# Mutations in a minibinder against a CDGSH-type iron-binding protein

The target is an iron-binding zinc finger CDGSH type domain-containing protein from Actinomycetes.

Target sequence: MRHKADNPVTVTPCEDGPLLLRGPFTLTTQDGAVIDPGRATVALCRCGRSSSKPFCDGSHRPAGFQARSEPDDPP

Starting binder sequence: GPDDLSEEEILRLVEAGIREALKNGLGKELMDIIENNPPEEAAKEASSIVLAFAPGFAKSYEKVLRRIERILRRIFRRLLRAQ

The predicted pose of the binder on its target:
Amino acid sequence: MRHKADNPVTVTPCEDGPLLLRGPFTLTTQDGAVIDPGRATVALCRCGRSSSKPFCDGSHRPAGFQARSEPDDPP
Amino acid sequence: GPDDLSEEEILRLVEAGIREALKNGLGKELMDIIENNPPEEAAKEASSIVLAFAPGFAKSYEKVLRRIERILRRIFRRLLRAQ
């Protein structure tokens, strides 16, 4: 059980899909400008094909994007 | 344009997005959102997941997201009343 102020942000790579962020995150451009999605759950593009980057718009599915949720083995 | 989708088409997007999210193992995340938020907030949070797993949709991300949110709000209010 966690308080809102103590909740960690989780980032979950979805199988063959986006990075799912949940919690009190801050999203910024590379120059530090705030991107406010207006919510505490977002899906971020991993496949490079979204028309609404950085947000996932489902394009990974017709693109046939393949990436596991699990990390690759270490080199 | 993408904001020309009928209500029936948005409902099919929502159904497909939920089905695909569950198939992808995100049922636990969806349940957590529903259980820990009132319907309006749950719909806002879940809409990001549903859109990500719906059939691909290129433009008008914000408009489609808000339409999905509206459908989910109705669904979640019904779930709350069934308890």
């Amino acid at each position: 059980m966690r308080h809102k102020a103590d909740n960690p942000v989780t980032v979950t790579p979805c199988e063959d899909g986006p990075l799912l962020l949940r919690g009190p995150f801050t999203l910024t451009t590379q120059d530090g400008a705030v991107i406010d999605p207006g919510r505490a759950t977002v899906a971020l593009c991993r496949c490079g094909r979204s028309s609404s980057k950085p947000f996932c718009d489902g394009s990974h599915r017709p693109a046939g994007f393949q990436a596991r949720s699990e990390p690759d083995d270490p080199p | 344009g993408p904001d020309d989708l009928s209500e029936e088409e948005i409902l099919r997007l929502v159904e497909a997005g939920i089905r695909e999210a569950l198939k992808n193992g995100l049922g636990k995340e969806l349940m957590d959102i529903i259980e820990n938020n009132p319907p309006e907030e749950a719909a806002k949070e879940a809409s990001s997941i549903v859109l990500a797993f719906a059939p691909g949709f290129a433009k008008s991300y914000e408009k489609v997201l808000r339409r999905i949110e509206r459908i989910l709000r109705r669904i979640f209010r019904r779930l709350l009343r069934a308890q």

All structures and binding effects here come from computation, not from measurement.

## 1. Mutant N24Q

Asn24, in helix 1 of the binder, hydrogen-bonds to the backbone of target Glu15. With N24Q, computed binding stays about level with the starting design, which remains the baseline. The longer Gln24 only grazes that glutamate, suggesting that the hydrogen bond contributes little by itself.

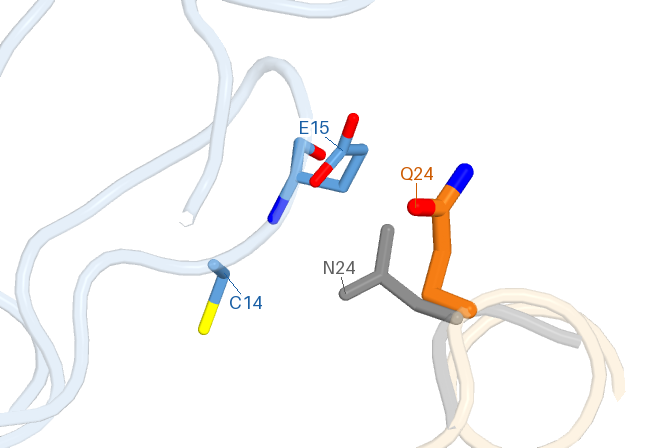
N24Q beside target Cys14 and Glu15, with the old side chain in gray, the new one in orange and target residues in blue. Only one of the repeated predictions is pictured each time, with dashes for its possible hydrogen bonds; some don't hold up in repeat predictions, and the text doesn't count them.

## 2. Mutant F57Y

F57Y adds a hydroxyl to binder loop residue Phe57, whose backbone hydrogen-bonds to the backbone of target Asp57. The score is essentially unchanged, and the baseline stands. Tyr57 makes only marginal contact with the aspartate, so this hydrogen bond also looks dispensable.

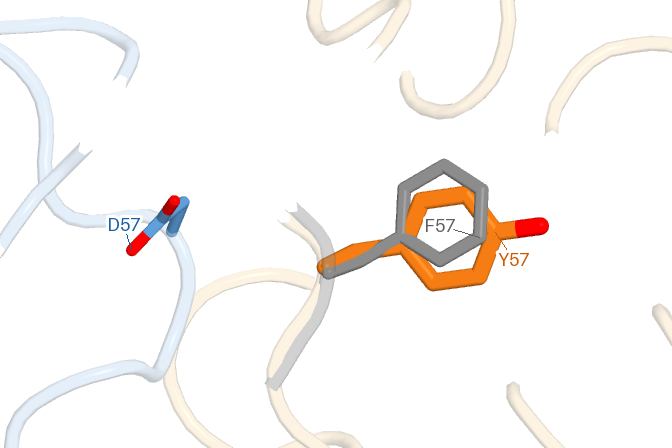
F57Y next to target Asp57.

## 3. Mutant Y61S

Tyr61, in binder helix 4, lies against target Ser52 and Phe55, and Y61S removes its ring. The mutant is far inferior by the score and is dropped. Ser61 has no stable contact with the target. Binder Glu29 gains packing with target Arg22, but binder Asn24, Phe53 and Leu65 lose their contacts with target Glu15, Pro18 and Arg39, respectively. The ring probably both covers the target's phenylalanine and steadies the wider interface.

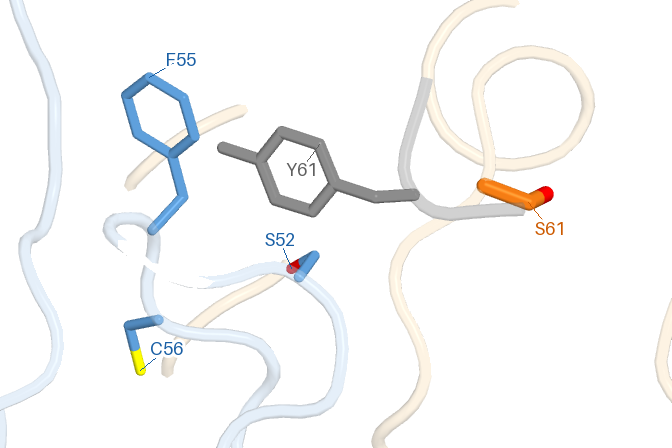
Y61S with target Ser52, Phe55 and Cys56.

## 4. Mutant S48M

S48M replaces a small polar residue in binder helix 3 that hydrogen-bonds to the backbone of target Thr41 and fits against Thr41 and Val42. Computed binding goes down sharply, so Ser48 stays. Met48 reaches target Arg39, Thr41, Val42 and Phe55, but the hydrogen bond is gone. Binder Glu69 also loses its salt bridge to target Arg39, while binder Asn24 and Phe53 lose their links to target Glu15 and Pro18. Although the bulkier side chain touches more, it likely keeps the helix from seating properly.

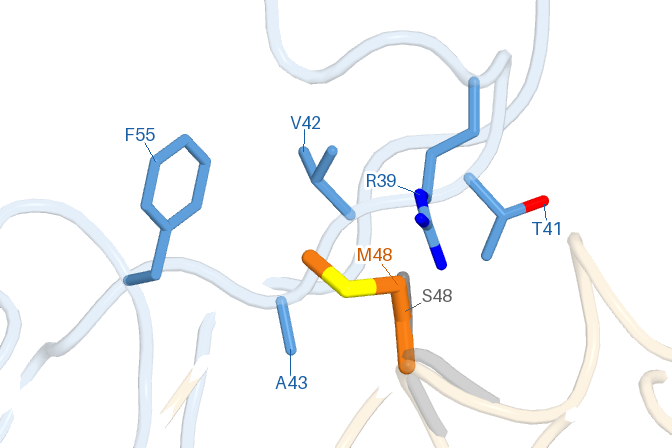
S48M among target Arg39, Thr41, Val42, Ala43 and Phe55.

## 5. Mutant K59S

Lys59 sits in a binder loop and has no lasting contact with the target. K59S is superior by the score and becomes the baseline. Ser59 has no lasting contact either, so the contacts do not explain the gain. Serine may suit the loop's shape, or removing a positive charge may help near a site rich in arginine.

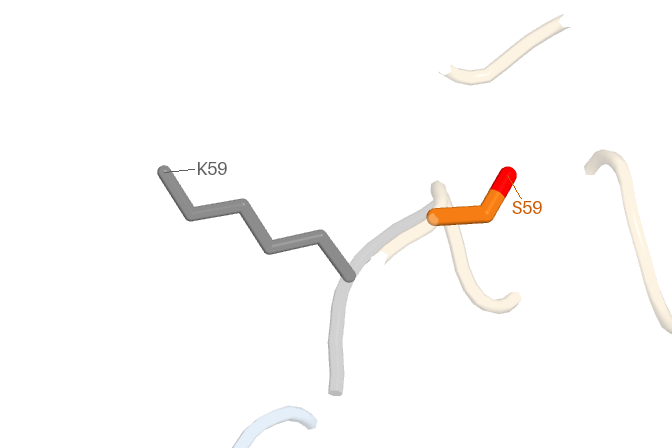
K59S, with no target residue near enough to be drawn.

## 6. Mutant L65Q

In binder helix 4, Leu65 rests against target Arg39, and L65Q makes this position polar. Computed binding goes down, and the baseline keeps leucine. Gln65 still lies against the arginine, but the baseline's packing between binder Leu51 and target Asp57 disappears. A hydrophobic side chain may be the better partner for the arginine's aliphatic stem.

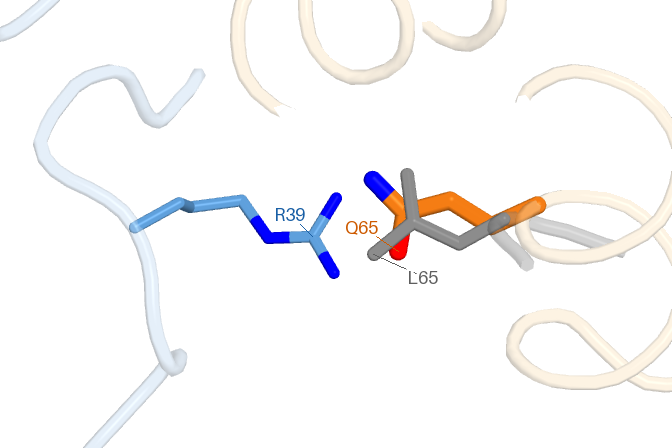
L65Q beside target Arg39.

## 7. Mutant E45D

E45D shortens an acidic side chain in binder helix 3. The original Glu45 packs along target Arg39, Ala40 and Thr41, and hydrogen-bonds to the backbone of the latter two and to the threonine's side chain. Computed binding goes up, and E45D joins K59S in the baseline. Asp45 keeps the packing and backbone hydrogen bonds with target Ala40 and Thr41, while giving up the arginine contact and the bond to the threonine's side chain. Plausibly, the shorter acid holds the same stretch of backbone with less flexibility to lose.

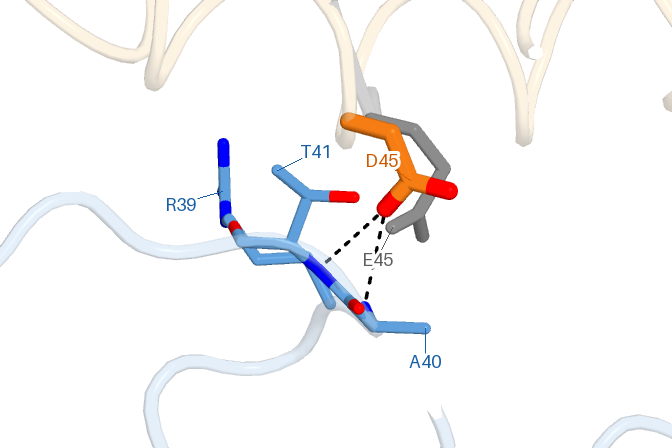
E45D along target Arg39, Ala40 and Thr41.

## 8. Mutant S47D

Ser47, in binder helix 3, hydrogen-bonds to target Arg39, and S47D puts a negative charge there. By the score, the mutant is far inferior, and it is discarded. The complex cannot be modelled reliably, so there are no new contacts to interpret. One possibility is that a carboxylate does not fit beside an arginine already surrounded by binder Lys44, Leu65 and Glu69.

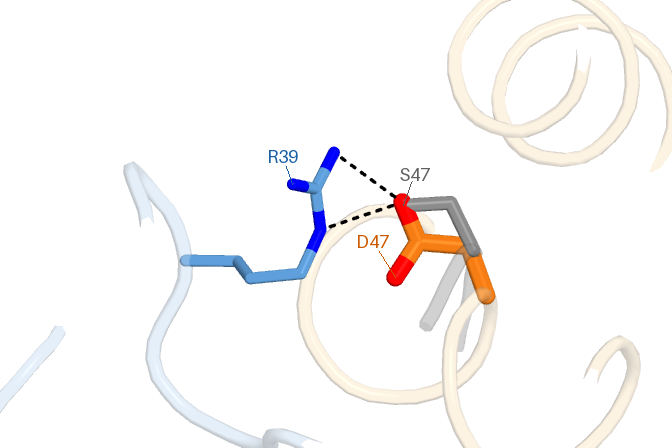
S47D next to target Arg39.

## 9. Mutant I49V

I49V trims one carbon from Ile49, which packs from binder helix 3 against target Leu20 and Thr41. Computed binding goes down steeply, and isoleucine is retained. Val49 scarcely reaches either partner, and binder Asn24 loses its hydrogen bond to target Glu15. This hydrophobic patch seems to need the full reach of isoleucine.

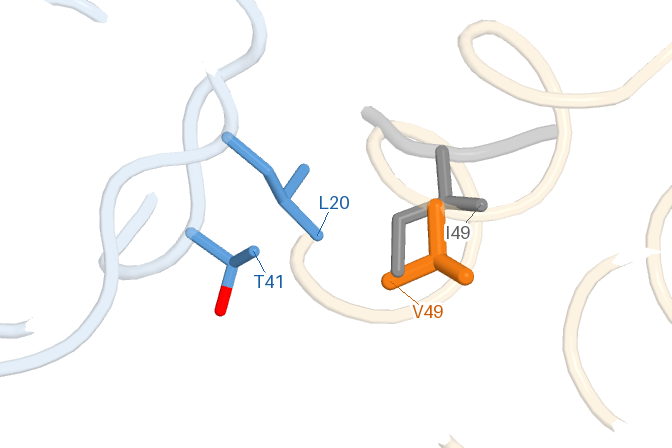
I49V with target Leu20 and Thr41.

## 10. Mutant G56D

Binder loop residue Gly56 makes no persistent target contact, and G56D gives it an acidic side chain. The mutant roughly ties with the baseline by the score and is not carried forward. Asp56 just brushes target Pro62, probably too far out on the rim to matter much.

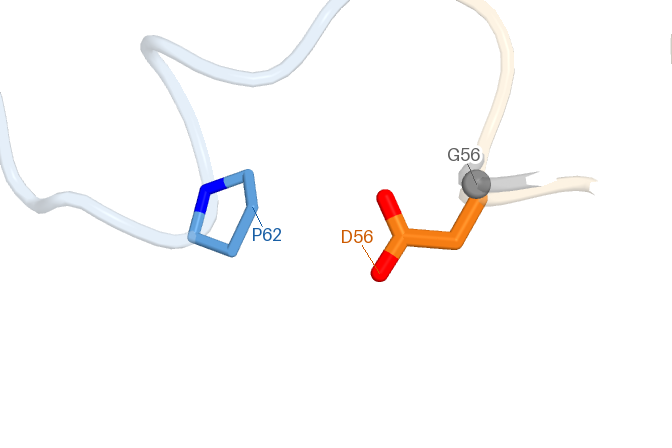
G56D near target Pro62.

## 11. Mutant E29L

Glu29, in binder helix 2, lightly touches target Leu20 and Arg22. Making it hydrophobic with E29L sends computed binding far down, and the baseline is unchanged. Leu29 packs against the arginine, but binder Ser48 loses its packing with target Thr41, and binder Asn24 its bond to target Glu15. The glutamate may provide an attraction to the arginine that packing cannot replace.

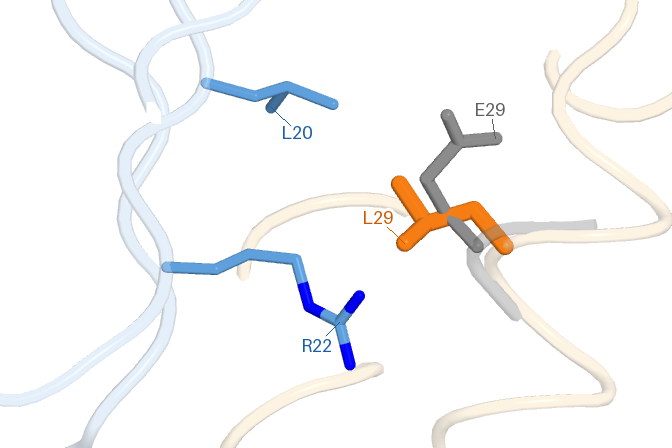
E29L beside target Leu20 and Arg22.

## 12. Mutant Y61S on the current baseline

Y61S is now made alongside K59S and E45D, where binder Tyr61 still covers target Ser52 and Phe55. The result is again far inferior by the score, and tyrosine stays. Ser61 holds no contact with the target, and the bond from binder Asn24 to target Glu15 is lost. The accepted mutations evidently do not make up for the missing ring.

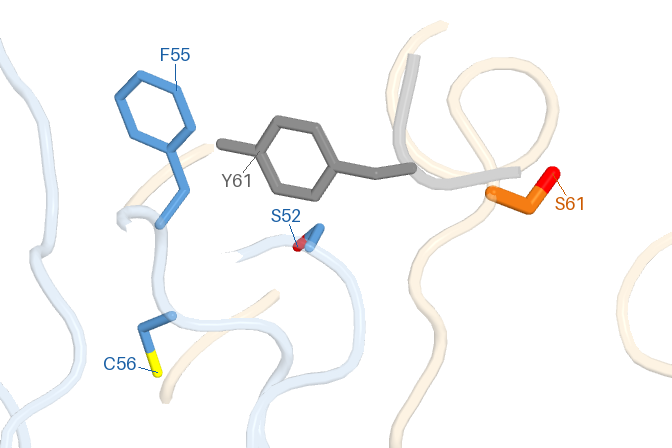
Y61S near target Ser52, Phe55 and Cys56.

## 13. Mutant P55K

P55K puts a flexible, positive residue in place of binder loop residue Pro55, which only skims target Arg61. Computed binding goes down by a wide margin, so proline is kept. No dependable arrangement of the complex emerges, leaving the cause uncertain. Proline may hold the loop after helix 3 in shape, and lysine may also be repelled by the target's arginine.

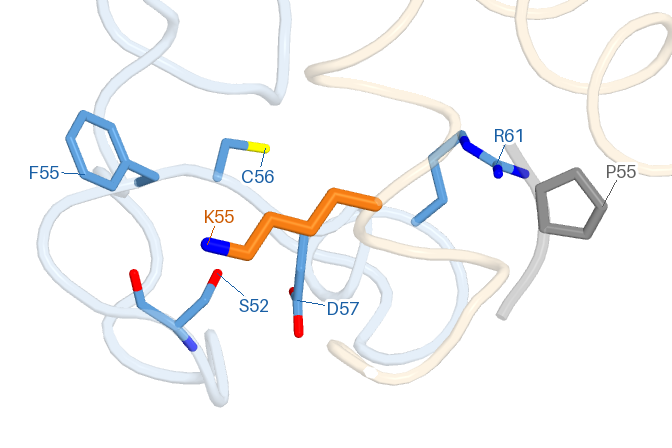
P55K overlaid on the baseline's pose, with target Ser52, Phe55, Cys56, Asp57 and Arg61.

## 14. Mutant E29N

E29N swaps binder Glu29, at the edge of target Leu20 and Arg22, for a shorter, neutral amide. This mutant is much inferior by the score and is set aside. Asn29 forms a hydrogen bond with the arginine, while binder Asn24 loses its bond to target Glu15. Both leucine and asparagine gain a direct contact here and still fare badly, which points to the negative charge as the useful feature.

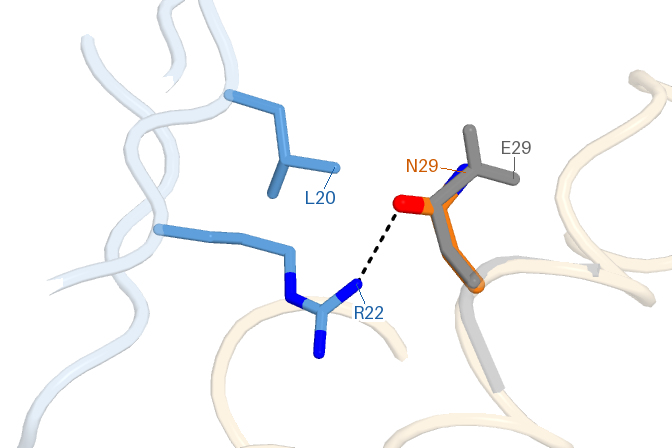
E29N with target Leu20 and Arg22.

## 15. Mutant K44N

Lys44, in binder helix 3, lies along target Arg39 and hydrogen-bonds to it through the binder's backbone. With K44N, computed binding goes down, and the baseline keeps lysine. Asn44 preserves both interactions, but binder Ser48 no longer packs against target Thr41. Asparagine is less favorable in helices than lysine, so it may disturb how the next turn meets the target.

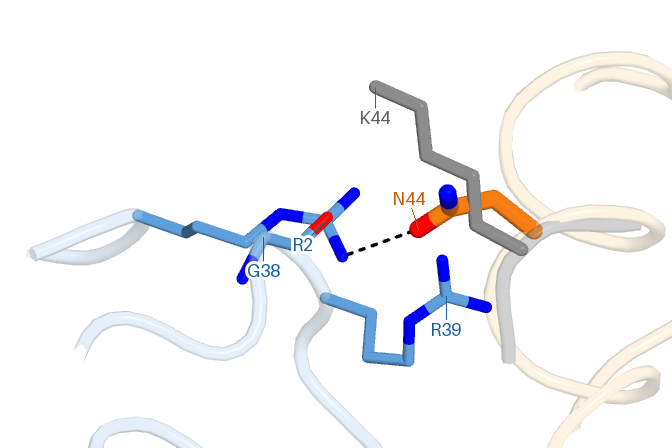
K44N among target Arg2, Gly38 and Arg39.

## 16. Mutant I33D

In binder helix 2, Ile33 leans on target Arg22, and I33D replaces it with an acid. The score rates the mutant far inferior, and it is not kept. Asp33 forms a salt bridge with the arginine. Binder Ala52 gains packing with target Pro18 and a backbone hydrogen bond to target His60, and binder Tyr61 reaches target Cys56. Meanwhile, binder Asn24, Leu26 and Ile49 lose their contacts with target Glu15, Cys14 and Thr41, respectively. The pattern suggests that the binder shifts without isoleucine's hydrophobic support, at a cost the salt bridge does not repay.

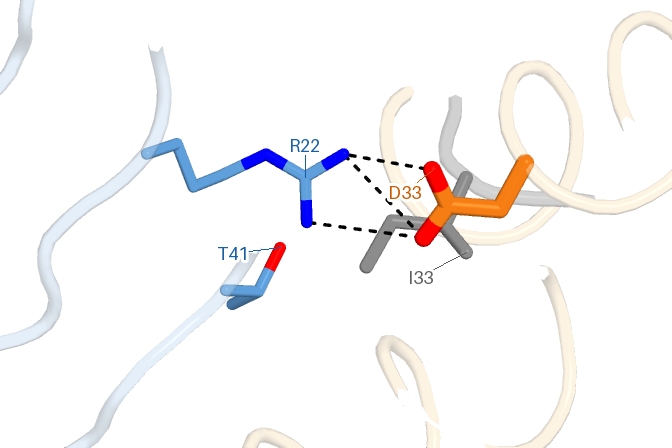
I33D beside target Arg22 and Thr41.

## 17. Mutant D45Y

D45Y places an aromatic ring in binder helix 3, where Asp45 packs against target Ala40 and Thr41 and hydrogen-bonds to their backbone. Computed binding goes down heavily, and aspartate remains. The predicted placement is too uncertain to give contacts. Tyrosine is probably too large for this spot, and it lacks the carboxylate with which both aspartate and glutamate can engage the target's backbone.

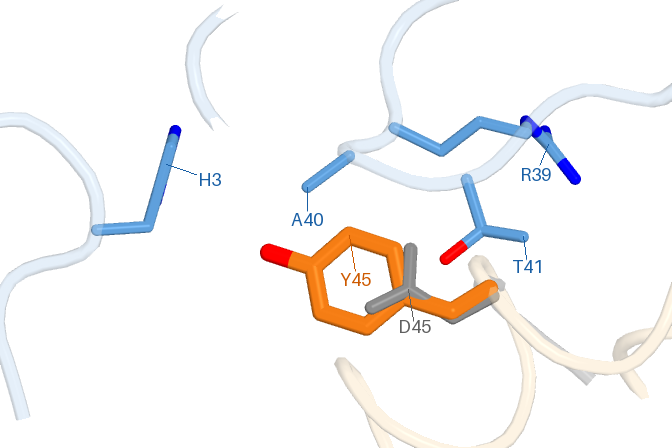
D45Y overlaid on the baseline's pose, with target His3, Arg39, Ala40 and Thr41.

## The final design and what the predictions favor

The best design carries K59S and E45D, and it is far superior to the starting design by the score. Its interface is predicted with confidence.

Final binder sequence: GPDDLSEEEILRLVEAGIREALKNGLGKELMDIIENNPPEEAAKDASSIVLAFAPGFASSYEKVLRRIERILRRIFRRLLRAQ

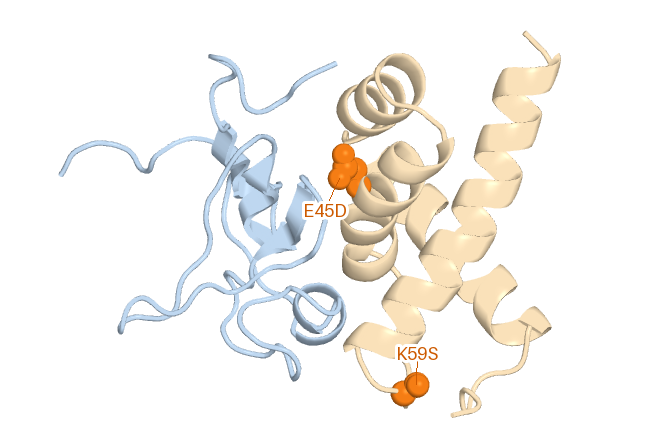
The whole final complex, with the target in pale blue, the binder in pale orange and the side chains changed by K59S and E45D as orange spheres.

The predictions favor a binder whose helix 3 fits closely against the target from Arg39 to Val42. On that helix, position 45 does best with a short acid that bonds to the target's backbone, positions 47 and 48 with small, hydrogen-bonding serines, and position 49 with isoleucine to reach target Leu20 and Thr41. Around target Arg39, binder Lys44 and Leu65 are preferred to the amides tried, and binder Glu69 supplies a salt bridge.

On either side, the models favor the aromatic binder Tyr61 over target Ser52 and Phe55, and the hydrophobic binder Ile33 and acidic Glu29 near target Arg22. Binder Asp32 pairs with that arginine, and binder Leu26 and Phe53 cover target Cys14, though these positions are untested. In the binder's loop, proline is preferred to lysine at 55 and serine to lysine at 59. The mutations tried at binder positions 24, 56 and 57 make little difference.

The predictions argue against adding bulk at binder positions 45 or 48, trimming the side chains at 49 or 61, and neutralizing 29. They also disfavor aspartate at 33 or 47, even though each faces a target arginine. At this site, keeping the existing close fit appears to count for more than adding a contact or an opposite charge.